Side-chain changes in a minibinder for a Shinella MurR/RpiR family transcriptional regulator

The site on this MurR/RpiR family transcriptional regulator from Shinella posed a problem of mixed chemistry. Its largely helical surface set phenylalanine and leucine side chains among arginines, lysine and aspartates, so a partner had to cover nonpolar groups while accommodating the charges beside them. All structures and binding effects described here were predicted by computation, and none was measured.

Target sequence, possibly one domain of the protein: MPTIQKLKEQIARGEHSFGVEQQRALSLLFDHPDVAAFGRLPSVANRCGVSQTTIVHLAKKAGFLGFKEMRAAFQRHLLERSSYCSPQGSVD

Starting binder, 74 residues: SKDVPEMQEAIYREHRPKTAEAAWALFVRIPRGMYNEAPDPESTEEDDREFERFLDELRPLFLRRMRRIIARNQ

Folding the sequences together gives this model.
């Protein structure tokens, strides 16, 4: 299972071919990882403005088995960000 | 950009909880209402337990940062 950081690096290197809707959905999820980490498939699709099928297909294209594995990757991402402590209460 | 630290700042700004534990109670209630608006009849009991485990892992990290936020403003 790829990490969210690894997925971002792969996208930056042009290793994925996402459609326009998929790119918009991923951009939203990267900017708002809480949506995927806390959401269920119908809620995530609604928030991204796409079909549930589109979410499942983008998850598989990104290297996940499906939505559930992508959700787990976003949950782990949030745990990592929550472990990072800034003494100045920084904006992340 | 909405992540857990940003959500914690918003909770403090909006609710001024007296303890980190009170903030946690608000935090778990608000996302449940915001993100799980519709029932998912295909959700399994294992899916619910996995989500609970995620919350259990998050809670101590949440409490630690939330205590700093509360202390910073006293």
């Amino acid at each position: 299972m790829p990490t969210i950081q690894k997925l971002k690096e792969q996208i930056a290197r042009g290793e994925h071919s996402f459609g326009v809707e998929q790119q918009r959905a991923l951009s939203l999820l990267f900017d708002h990882p809480d949506v995927a980490a806390f959401g269920r498939l119908p809620s995530v699709a609604n928030r991204c403005g796409v079909s549930q099928t589109t979410i499942v297909h983008l998850a598989k294209k990104a290297g996940f088995l499906g939505f559930k594995e992508m959700r787990a990757a976003f949950q782990r991402h949030l745990l990592e960000r929550s472990s990072y402590c800034s003494p100045q209460g920084s904006v992340d | 950009s909405k992540d857990v630290p940003e959500m914690q700042e918003a909770i403090y700004r909006e609710h001024r909880p007296k303890t980190a534990e009170a903030a946690w109670a608000l935090f778990v209630r608000i996302p449940r209402g915001m993100y799980n608006e519709a029932p998912d009849p295909e959700s399994t009991e294992e899916d619910d337990r996995e989500f609970e485990r995620f919350l259990d892992e998050l809670r101590p990290l949440f409490l630690r940062r939330m205590r700093r936020i509360i202390a910073r403003n006293q």

Each design was made from the best one so far, called the working design, and compared with it.

K2R and E50Q together outperformed the starting binder in silico. In the binder's N-terminal loop, K2 had formed a backbone hydrogen bond with target D31, whereas R2 lay against target D34. In the third helix, E50 had formed a salt bridge with target K68, and the neutral Q50 had no persistent partner in this model. Arginine may have suited the acidic patch, but neither change was tested alone. Both entered the working design.

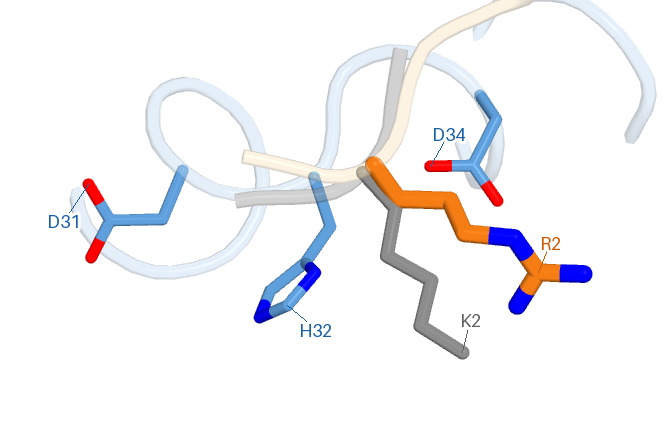
K2R near target D31, H32 and D34, with the old side chain gray, the new one orange and target residues blue, as in all close-ups. Throughout, dashed lines are the polar contacts of just the one model drawn; the discussion ignores those that don't recur across predictions.

F54Q was predicted to diminish binding sharply. From the binder's third helix, F54 had rested against target F38, Q75 and L79, and with glutamine there the binder could not be placed reliably. A flexible amide was probably a poor substitute for a broad ring between the target's nonpolar side chains.

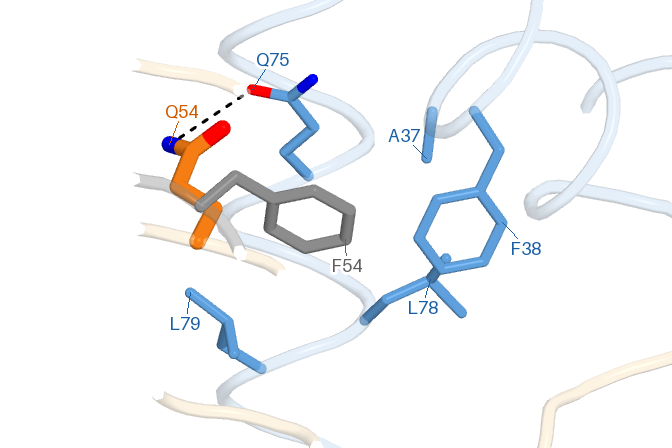
F54Q with target A37, F38, Q75, L78 and L79.

With F54L and R65Y, predicted affinity fell steeply. The model again gave no dependable arrangement of the complex. Binder R65, farther along the third helix, had only grazed target S86, which made the loss of F54 the likelier cause. If so, nonpolar character without the ring's size and shape was insufficient, although the tyrosine may also have contributed.

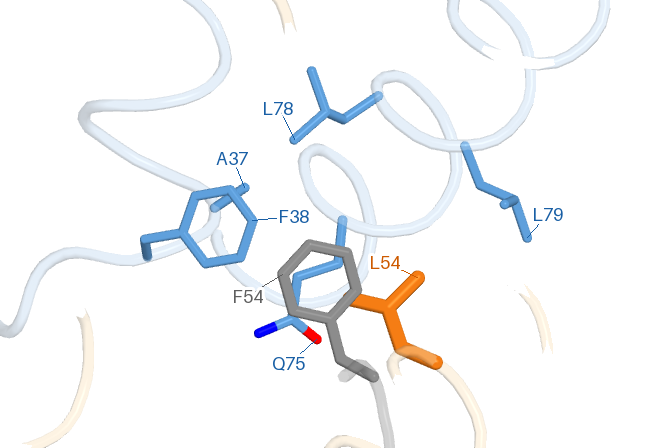
F54L with target A37, F38, Q75, L78 and L79.

F27L left predicted affinity about the same. Leucine in the binder's second helix touched target F38, as phenylalanine had. The binder shifted, losing the salt bridge from its D3 to target R81 and the contacts of its P31 and Y35 with target F38 and V35, respectively. Position 27 apparently did not require a ring, but the working design retained F27.

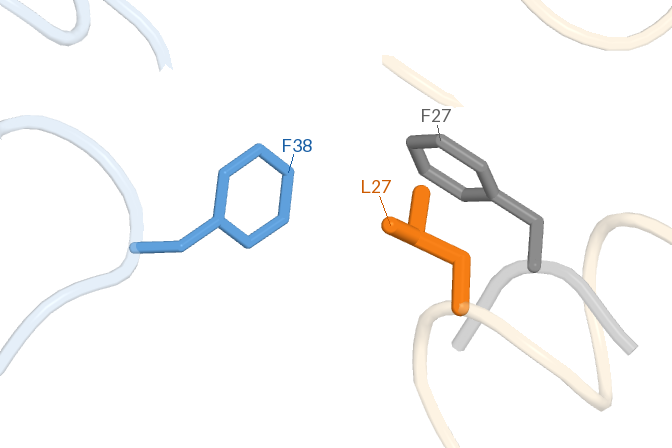
F27L with target F38.

The pair F27V and Y35D performed on a par with the working design in silico and was not adopted. V27 still reached target F38. Binder Y35, also in the second helix, had touched target D34, V35 and F38 and hydrogen-bonded to D34 and S43, while aspartate made no lasting contact. The binder moved, bringing its F54 against target A37 and its L55 against F38, and releasing target R40 and P42. The new nonpolar contacts may have offset the losses.

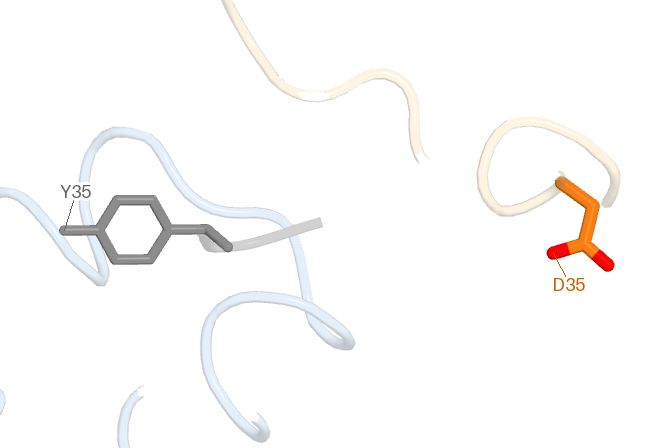
Y35D, with the old binder laid onto the new pose and no target residue close enough to be drawn.

D47Q underperformed in silico. The aspartate, in the binder's third helix, had lain against target K68 and formed a salt bridge with it, whereas glutamine merely brushed target R71. The binder also shifted, so that its Y35 lost the hydrogen bond to target S43 and its N36 left target R40. The charge pair may therefore have helped to hold the binder in register, and D47 was retained.

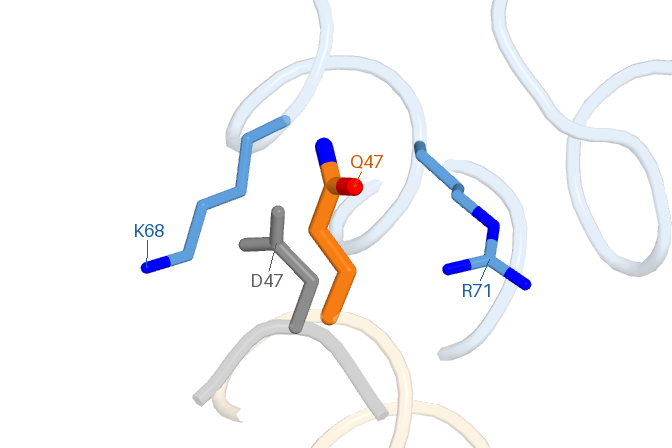
D47Q with target K68 and R71.

Predicted affinity fell far below that of the working design when F27Y was combined with F54Q. Both binder phenylalanines had touched target F38, and no trustworthy model of the complex emerged without them. F54Q alone had behaved likewise, so this showed only that Y27 did not rescue it.

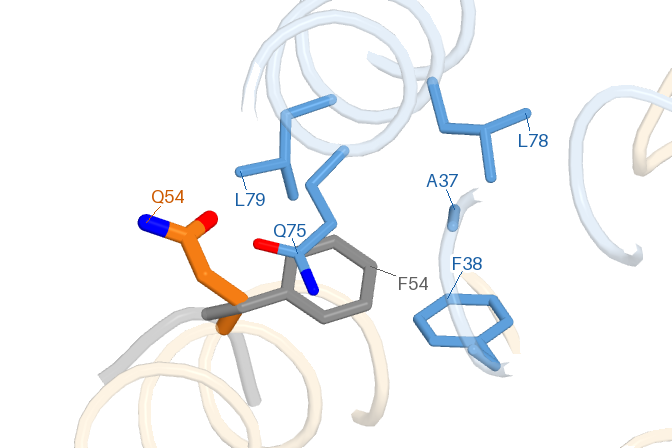
F54Q, from the design with F27Y, beside target A37, F38, Q75, L78 and L79.

M34Q with F54T was predicted to diminish binding severely. Binder M34, in the second helix, had been only marginally in contact with target R47, while the small, polar threonine replaced the ring that spanned target F38 and L79. The binder's placement was again uncertain. The result fitted a need for F54, although the effect of M34Q could not be separated.

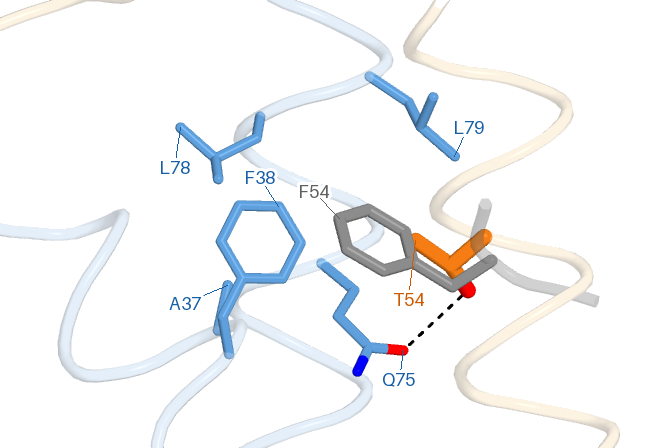
F54T with target A37, F38, Q75, L78 and L79.

E57Q had no appreciable effect on predicted binding. In the binder's third helix, the amide gave up the glutamate's salt bridge with target R76 but stayed against target L79. That charge pair appeared to add little, and the working design was unchanged.

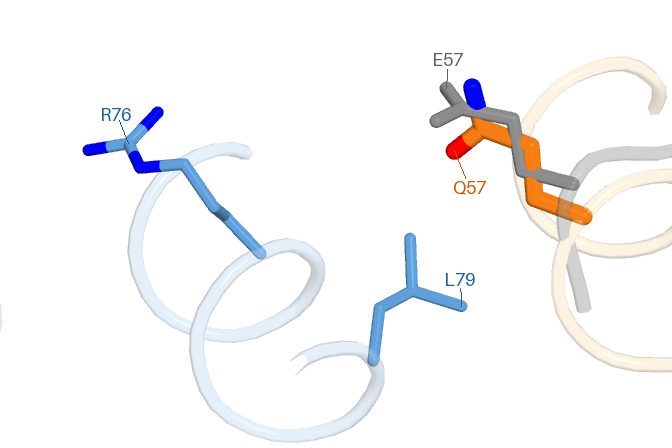
E57Q with target R76 and L79.

A38V was predicted to boost binding greatly. Alanine, in the loop after the binder's second helix, had made no sustained contact. Valine fitted against target P42, S43 and N46 and formed a backbone hydrogen bond with S43. Nearby, binder M34 and E37 gained backbone hydrogen bonds to target R47 and S43, respectively, while Y35 lost its own to target S43. Binder N36 moved from target R40 to G39, and D47 lay less closely against target K68. The branched side chain probably covered surface that a methyl group could not reach, helping to seat the loop. V38 joined the working design.

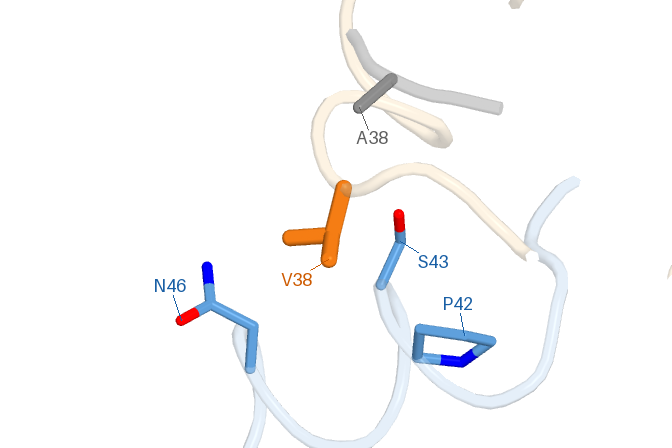
A38V with target P42, S43 and N46, the old binder laid onto the new pose.

Combining R2S with F51V lowered predicted affinity. In the working design, R2 now had the backbone hydrogen bond to target D31 and also touched H32 and D34, and serine preserved only the hydrogen bond. In the third helix, F51 had rested on target F38, which valine scarcely reached. Binder M7 also left F38. New contacts, including a salt bridge from binder D47 to target R71, evidently did not compensate. Reduced cover of F38 was a plausible cause, but either change could have been responsible, and neither was kept.

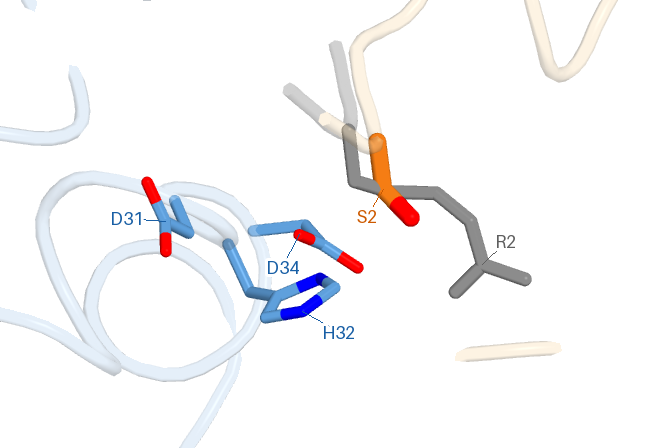
R2S with target D31, H32 and D34.

The Y35W design outperformed the working design by a wide margin in silico. Tyrosine had lain against target D34, V35 and F38, with a hydrogen bond to D34. Tryptophan instead met target G39, R40 and R71 and formed backbone hydrogen bonds with F38 and R40. Binder M34 settled against target F38 and R47, losing its hydrogen bond to the latter, and E37 against target S43, while F27 left target F38. A broad indole suits the flat face of an arginine and the backbone exposed at a glycine. Since tyrosine had been dispensable alongside F27V, the gain probably came from engaging this different patch. W35 was carried forward.

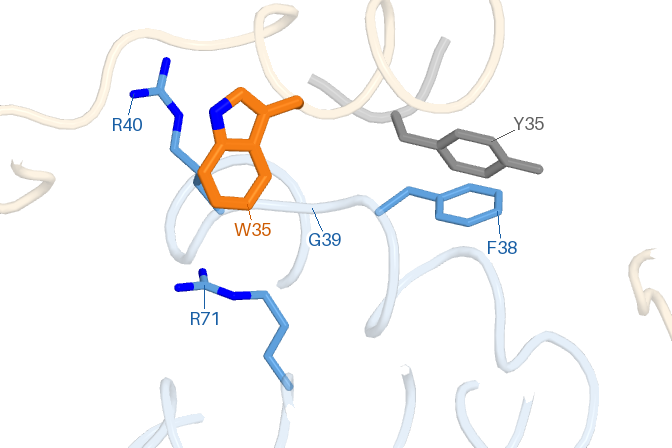
Y35W with target F38, G39, R40 and R71, the old binder laid onto the new pose.

L58Y underperformed badly in silico. Like leucine, tyrosine in the binder's third helix touched target L79, and it also reached S82. Elsewhere, however, binder D3, M7 and M34 lost close contact with target R81, F38 and R47, respectively. The longer, rigid side chain may have disturbed the fit across the interface, and L58 stayed.

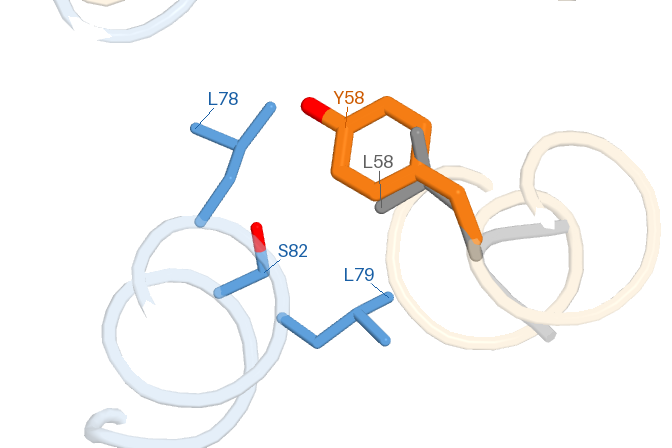
L58Y with target L78, L79 and S82.

Predicted affinity held level with M34V. Valine maintained the methionine's contacts with target F38 and R47, and binder R65 gained a hydrogen bond to the backbone of target Y84. A shorter nonpolar side chain seemed adequate but offered no advantage, so M34 remained.

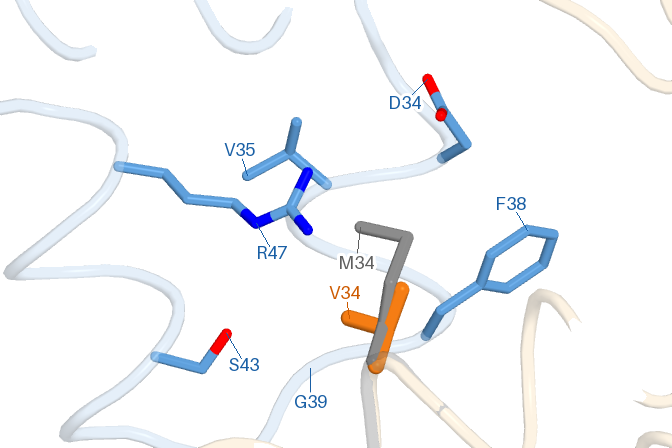
M34V with target D34, V35, F38, G39, S43 and R47.

D3S neither outperformed nor underperformed the working design in silico and was set aside. The aspartate in the binder's N-terminal loop had formed a salt bridge with target R81, which serine hardly touched. Competition from water may have made this peripheral pair worth little.

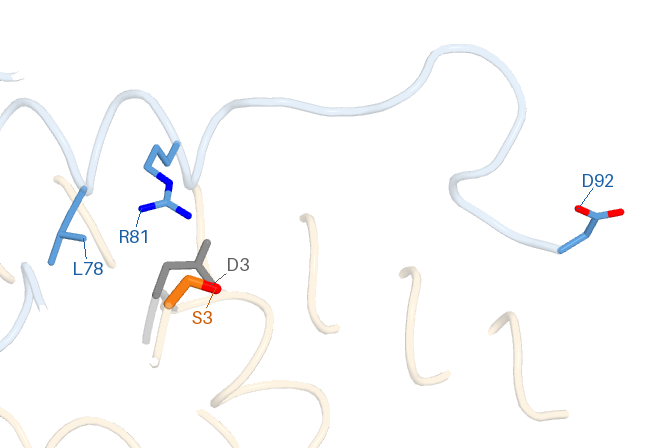
D3S with target L78, R81 and D92.

D48Y made little difference to predicted binding. It removed a salt bridge between the binder's third helix and target R40, and the tyrosine found no stable partner. R40 may have been sufficiently engaged by binder W35 and the following loop. The working design kept D48.

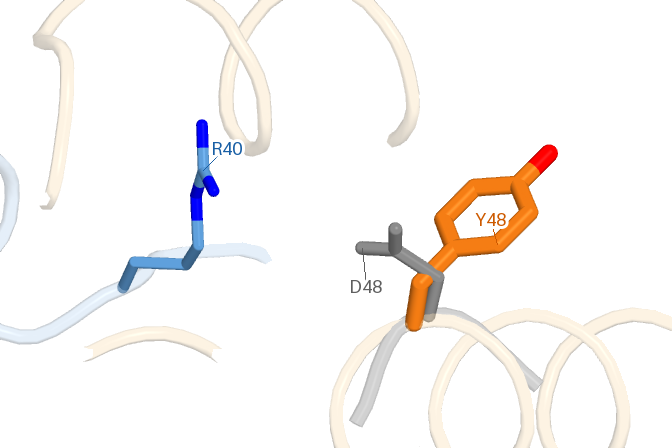
D48Y with target R40.

After Q50N, predicted affinity was essentially unchanged. Binder Q50 had by then formed a hydrogen bond with target Q75, which the shorter asparagine did not sustain. The bond appeared dispensable, but the change brought no gain and was not kept.

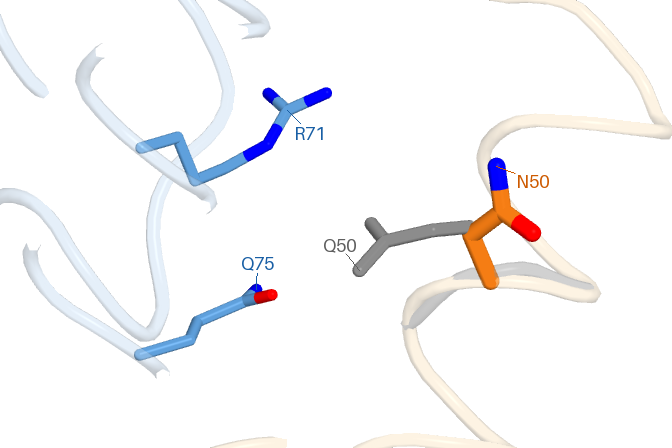
Q50N with target R71 and Q75.

E57L was predicted to leave binding much as it was and was not adopted. Leucine preserved the contact with target L79 and lost the salt bridge with R76. As with E57Q, the charge seemed unnecessary, and added nonpolar character gave no clear benefit.

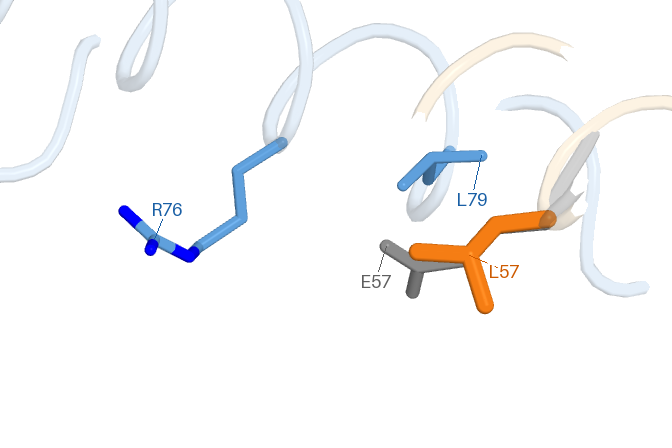
E57L with target R76 and L79.

The best design overall carried K2R, Y35W, A38V and E50Q. It far outperformed the starting binder in silico, and its interface was modelled with confidence.

Final binder: SRDVPEMQEAIYREHRPKTAEAAWALFVRIPRGMWNEVPDPESTEEDDRQFERFLDELRPLFLRRMRRIIARNQ

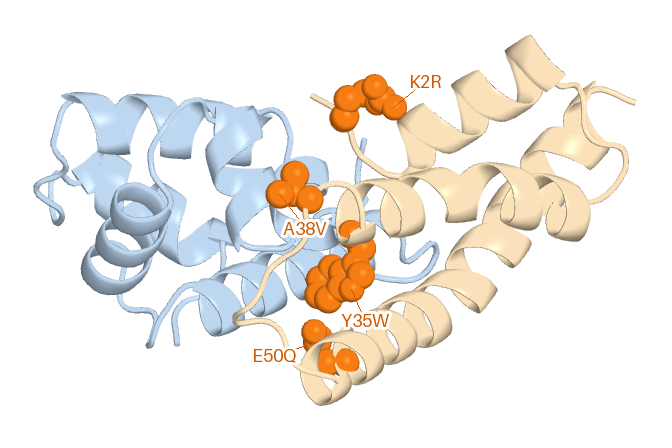
The whole final complex, with the target pale blue, the binder pale orange and side chains that differ from the start shown as orange spheres.

For this target, the predictions favored nonpolar cover of its F38 and L79. Binder F54 spanned the two, with M7, P31, M34 and F51 around F38, and L58 and L61 along L79. They also favored a large indole at binder position 35, against target G39, R40 and R71, and a compact branched side chain at position 38, against target P42 and S43. An acid at binder position 47, facing target K68, was preferred to an amide, whereas the acids at 3, 48 and 57 could each be removed at little predicted cost. Smaller nonpolar residues were tolerated at binder positions 27 and 34, and support for R2, Q50 and F51 came only from paired changes. The predictions weighed most heavily against giving up the ring at binder position 54 or placing a bulky tyrosine at 58.